User: How does a helical minibinder hold a site where acidic side chains lie among tryptophans, leucines and a methionine? The target is a YopX protein domain-containing protein from Chryseobacterium, possibly a single domain of it.

Target sequence: MDDLYRYEDFQVGTKVFLDHEYGIIVNVKFHENSTVVRWDTSLENDFEDWSGMWGSFVQIGGHIIDPNYRFKYINDDGTLKDF

Starting binder, 94 residues: SIAEYQRQIEALKRQIREMLDNFESDDGDIMAELRELAERWFAGEIPDAEKTRLFRSLLERASPATHGHVLDVAILLQLITRNERKIELEEEEQ

Backbone model:
Amino acid sequence: MDDLYRYEDFQVGTKVFLDHEYGIIVNVKFHENSTVVRWDTSLENDFEDWSGMWGSFVQIGGHIIDPNYRFKYINDDGTLKDF
Amino acid sequence: SIAEYQRQIEALKRQIREMLDNFESDDGDIMAELRELAERWFAGEIPDAEKTRLFRSLLERASPATHGHVLDVAILLQLITRNERKIELEEEEQ
Repeated sequence: MDDLYRYEDFQVGTKVFLDHEYGIIVNVKFHENSTVVRWDTSLENDFEDWSGMWGSFVQIGGHIIDPNYRFKYINDDGTLKDF
Repeated sequence: SIAEYQRQIEALKRQIREMLDNFESDDGDIMAELRELAERWFAGEIPDAEKTRLFRSLLERASPATHGHVLDVAILLQLITRNERKIELEEEEQ
């Protein structure tokens, strides 16, 4: 845990970056208590589940970014922007 | 390009199969389950809602020495899913 991030840093609302993609952690599966990354893309359902595996996310180069980063396609609640 | 993403997916499948063939593990039942999970993932047979549950089940039952193997395969399977999403994004923009 002397590394760059703690497991608790990956919470709903945290903005992340991996492999040239920006995203935000959201909760979309209430009955499973799952947290997923919603990627900043024009796809309606671009989610990726890293629950329980945030250490692996960091291991492959994922990291937390500035909470004020402005997404291109999504709002800060993970929904698509209105055009 | 879509062709590049498809080539990466096939390379990842090969890498996973080679890793599964070469892992040394004291937990043969878990390793057999992991191989079956990987092949179902390749075939698109695992609903998104099941993916985390199946990995969690394997990790909870695996010996400490086998944990790393499960996580190593899980990372590569996630990379396959990431490449499939890139293809979908490219197709939506056509």

Expert: It has to complement the charges while covering the nonpolar surface. The starting design faces the site mainly with helix 4, aided by helix 3. Every structure and binding outcome here is computed, not measured. Each variant is compared with the template, meaning the best design so far.

User: What does I75L do on helix 4?

Expert: It gives a better predicted binder and becomes the template. Isoleucine rests against target S56, while leucine also reaches W50 and I60. Moving the branch away from the backbone probably suits this patch. Binder T52 also picks up target H31.

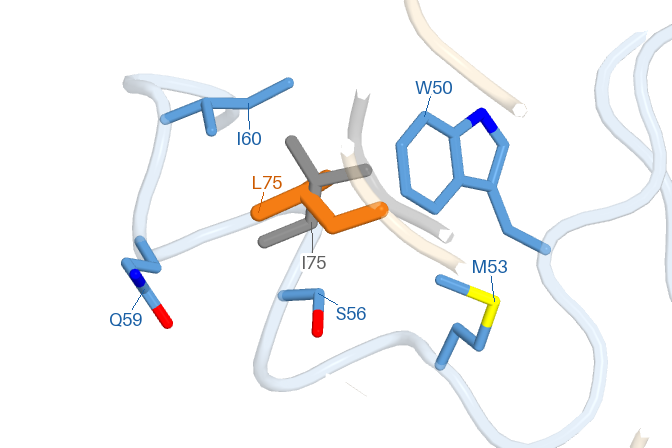
I75L near target W50, S56 and I60, with the old side chain gray, the new one orange and target residues blue. Each close-up shows one of several predicted models, with close polar atoms joined by dashes; the text goes by what most predictions agree on, which may be fewer bonds.

User: And R82N, on the same helix?

Expert: That is a large predicted loss. Arginine lies against target L18 and E48 and forms salt bridges with E21 and E48. With the short, neutral asparagine, the binder cannot be placed reliably, plausibly because both reach and charge are gone.

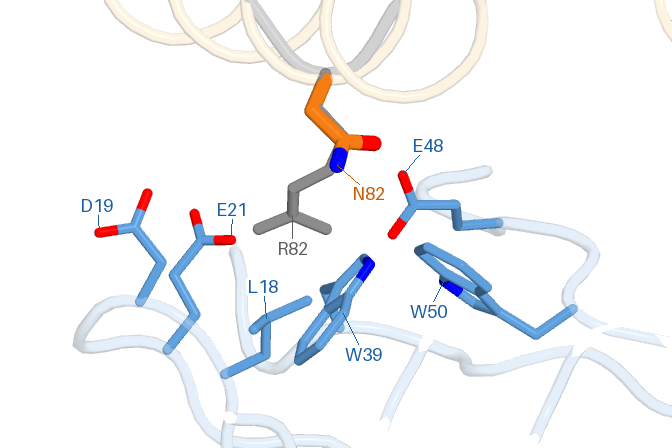
R82N laid onto the template's pose, near target L18, E21 and E48.

User: How does L79I fare, also on helix 4?

Expert: Predicted binding is about the same, so L79 stays. Leucine grazes target I60 and isoleucine sits more firmly against it, but binder T52 loses target H31.

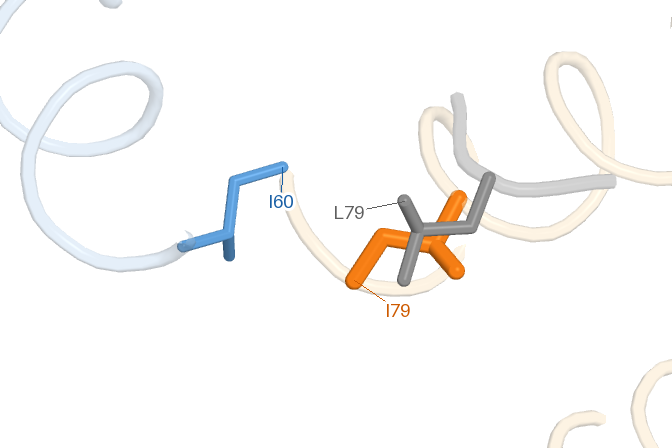
L79I beside target I60.

User: What about Y5L/Q6E on helix 1?

Expert: No real difference in binding is expected, and neither change is kept. Neither position has a lasting contact with the target, before or after.

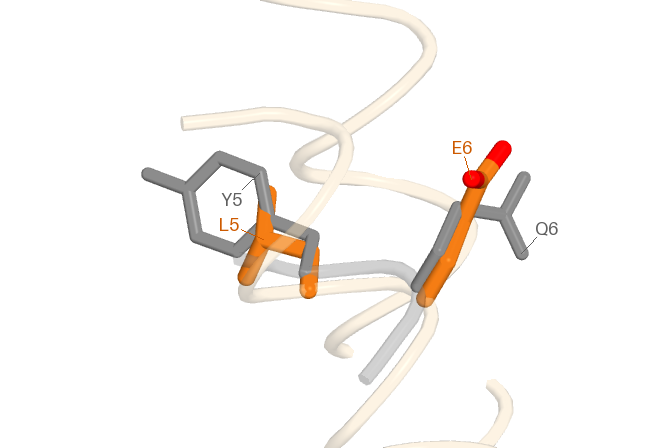
Y5L/Q6E, with no target residue near enough to draw.

User: What happens with Q78Y/L89K on helix 4?

Expert: This variant is a poorer predicted binder. Tyrosine keeps glutamine's hydrogen bond to the target D49 backbone and its contact with W50. At 89, lysine retains target L43 but trades T41 for salt bridges with E21 and D46. Binder T52 loses target H31. The added charge pairs do not secure a gain, and neither change can be blamed alone.

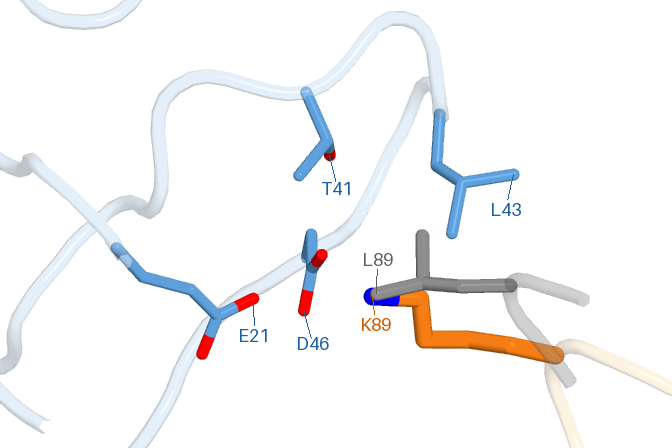
L89K among target E21, T41, L43 and D46.

User: And R82E/L89F?

Expert: It is expected to be a far weaker binder, with no dependable bound arrangement. Glutamate would put a negative charge where arginine pairs with target E21 and E48, so repulsion is likely. The effect of a phenylalanine near target T41 and L43 cannot be separated out.

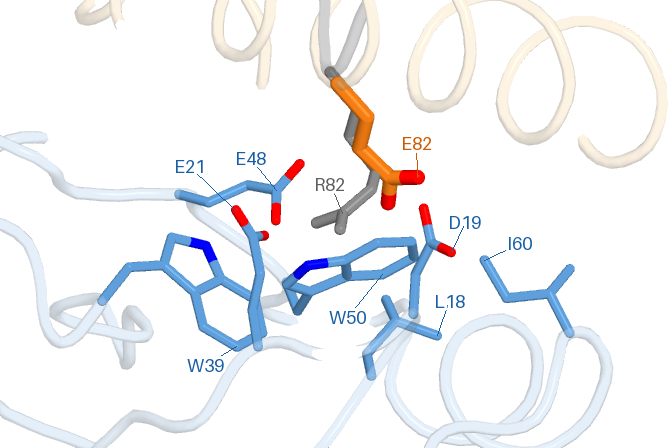
R82E laid onto the template's pose, near target L18, E21 and E48.

User: How about L75M/R85I, both on helix 4?

Expert: The predicted loss is large, and the binder's placement becomes uncertain. In the template, R85 forms salt bridges with target E21 and D46 and leans on W39. Isoleucine cannot make those bridges, and flexible methionine may fit target W50, S56 and I60 less well than leucine. Either could be responsible.

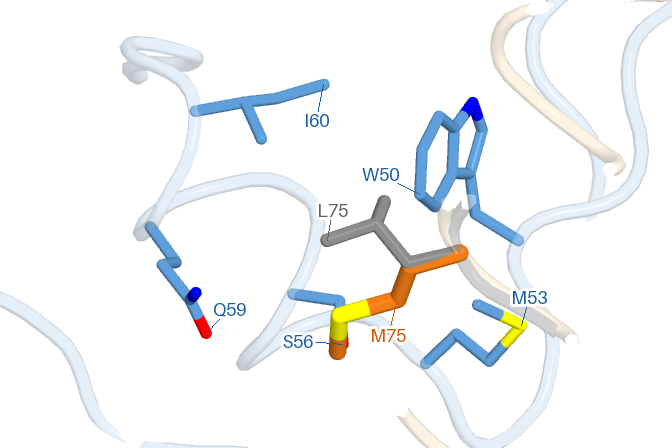
L75M laid onto the template's pose, near target W50, S56 and I60.

User: What of R56L/E88N, on helices 3 and 4?

Expert: It is a predicted gain, and both changes join I75L in the template. Arginine only brushes target S51, whereas leucine settles against it. Nearby, binder T52, R53 and F55 gain contacts with target S51, H31 and M53 respectively, though binder L89 loses target T41. Position 88 gives up a marginal touch on target L43. Closer seating of helix 3 seems the likelier cause, but this variant does not isolate it.

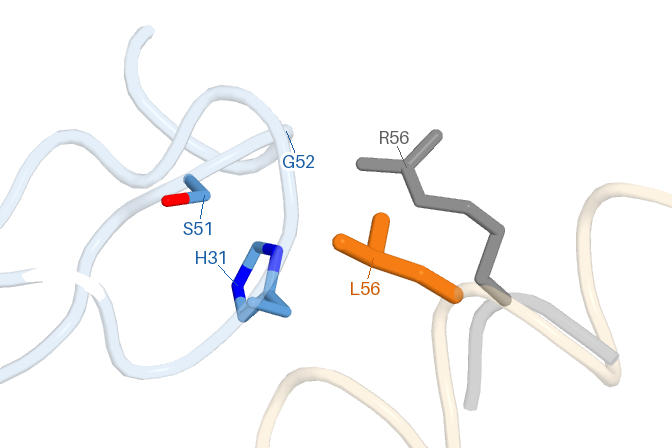
R56L beside target H31, S51 and G52.

User: What does Q78N/R85H do?

Expert: It makes a much poorer predicted binder, with no trustworthy pose. Asparagine may be too short to reach the target D49 backbone and W50 as glutamine does. Histidine, short and mostly neutral, is unlikely to replace arginine's bridges to target E21 and D46. Their separate costs are unknown.

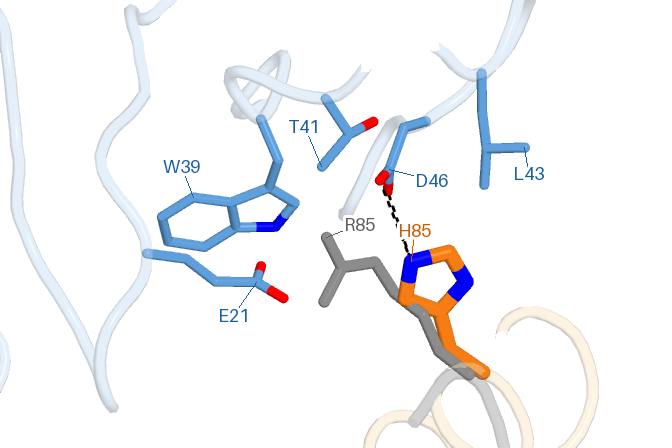
R85H near target E21, W39 and D46.

User: And L56S?

Expert: A weaker binder is expected, so leucine stays. Serine loses the contact with target S51, and binder T52, R53 and F55 stop packing against target D49, H31 and M53. This suggests that leucine helps seat that whole stretch of helix 3.

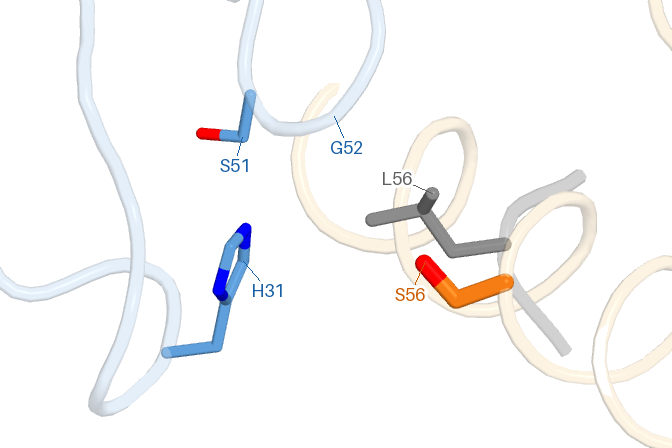
L56S beside target H31, S51 and G52.

User: How does R82V compare?

Expert: It brings a large predicted loss, and no clear binding mode emerges. Valine is nonpolar, like target L18, but cannot pair with E21 or E48. As with asparagine and glutamate, the missing feature appears to be a long, positive side chain.

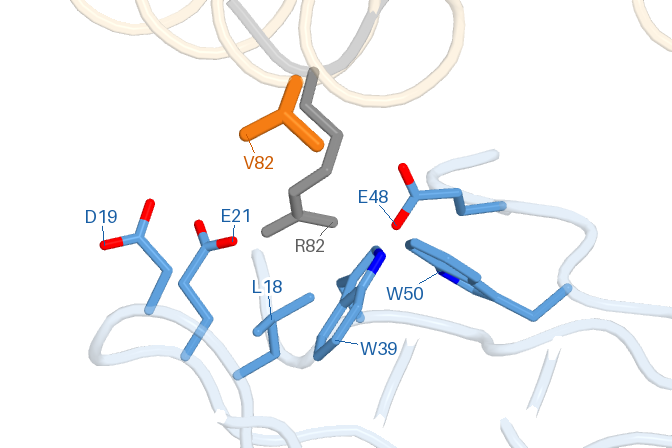
R82V laid onto the template's pose, near target L18, E21 and E48.

User: What about E92D, at the end of helix 4?

Expert: Predicted binding is essentially unchanged, and E92 stays. Both acids merely skim target L43, so their length probably matters little.

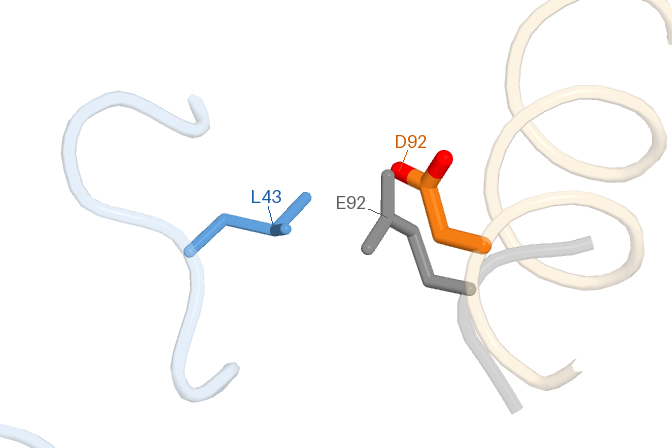
E92D beside target L43.

User: And A74L, earlier in that helix?

Expert: The variant is a poorer predicted binder. Both side chains touch target M53, but with leucine, binder R53 and L56 lose target H31 and S51. The added bulk may push helix 3 away.

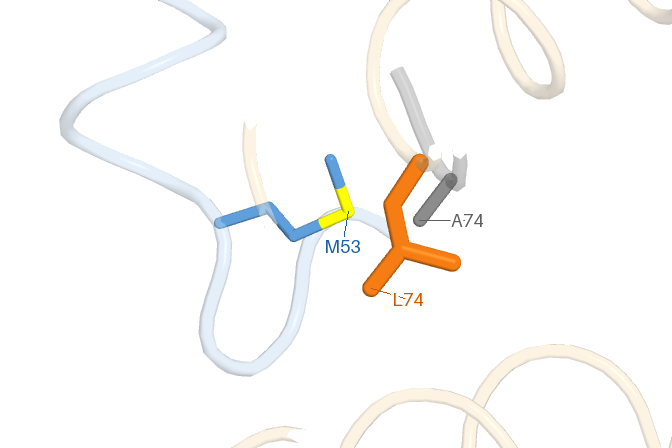
A74L beside target M53.

User: What happens with F55Y on helix 3?

Expert: It is expected to be a stronger binder and becomes the template. The ring stays against target M53, and tyrosine adds a hydrogen bond to the S51 backbone, the probable source of the gain. Binder Q78 also reaches target M53, while binder T52, R53 and L75 lose contacts with target S51, H31 and M53 respectively.

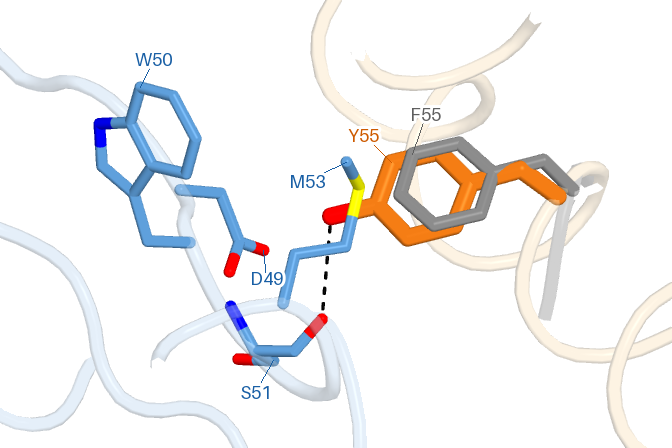
F55Y near target D49, W50, S51 and M53.

User: How does T52R/L56R fare on the same helix?

Expert: It is a far poorer predicted binder. Threonine fits against target H31 and D49 and hydrogen-bonds to D49. Arginine there instead makes a salt bridge with D49 and a hydrogen bond to target S34. Binder R56 only grazes target S51 and G52, and binder Q78 loses target M53. The new polar links apparently cannot repay the lost packing, though either change may dominate.

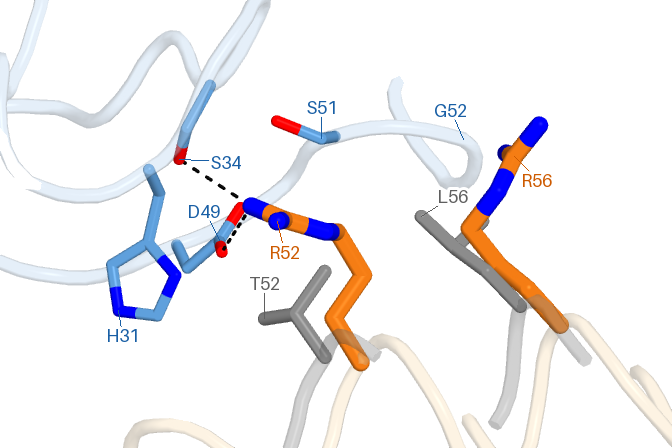
T52R/L56R among target H31, S34, D49, S51 and G52.

User: And L75Y?

Expert: The result is a large predicted loss. Of leucine's partners, target W50, S56 and I60, tyrosine keeps only I60, and binder A74 loses target M53. The ring is probably too big for this space.

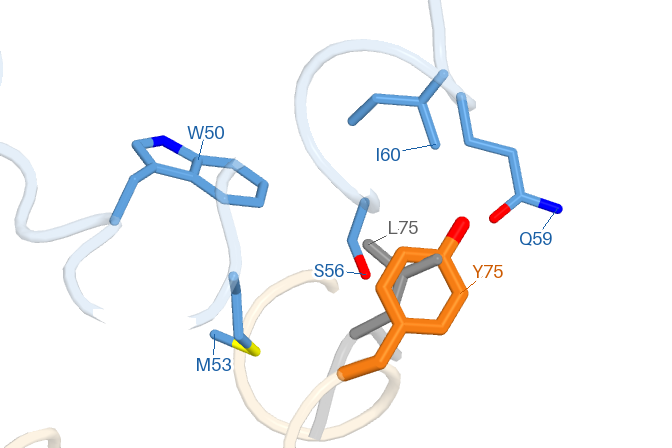
L75Y near target W50, M53, S56 and I60.

User: Which design comes out best overall?

Expert: The one carrying F55Y/R56L/I75L/E88N. It is a far better predicted binder than the start, with a confidently modelled interface.

Final sequence: SIAEYQRQIEALKRQIREMLDNFESDDGDIMAELRELAERWFAGEIPDAEKTRLYLSLLERASPATHGHVLDVALLLQLITRNERKINLEEEEQ

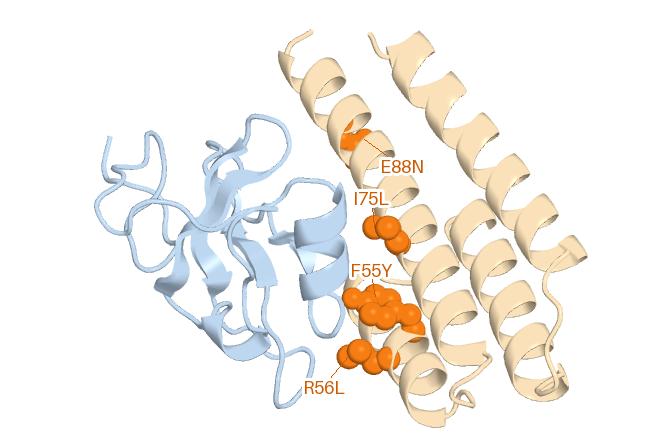
The final complex, with the target pale blue, the binder pale orange and side chains that differ from the start as orange spheres.

User: So what does this target want from a binder?

Expert: The predictions favor long, positive side chains on helix 4 facing target E21, D46 and E48. The case is clearest for R82. R85 is altered only alongside other changes, and K86, which pairs with target E21, is untested.

Around target W50, M53 and I60, they favor a close fit over bulk: leucine at binder 75 and alanine at 74. In the final model, binder Q78 bonds to the target D49 backbone, while L71 and L89 cover target M53 and L43. On helix 3, they favor tyrosine at 55 to bond with the target S51 backbone and leucine at 56 to rest on that loop, with T52 kept against target H31 and D49.

The predictions argue against short or acidic residues at 82, leucine at 74, tyrosine at 75, serine at 56 and paired arginines at 52 and 56. Even on this acidic site, a new salt bridge does not guarantee a predicted gain.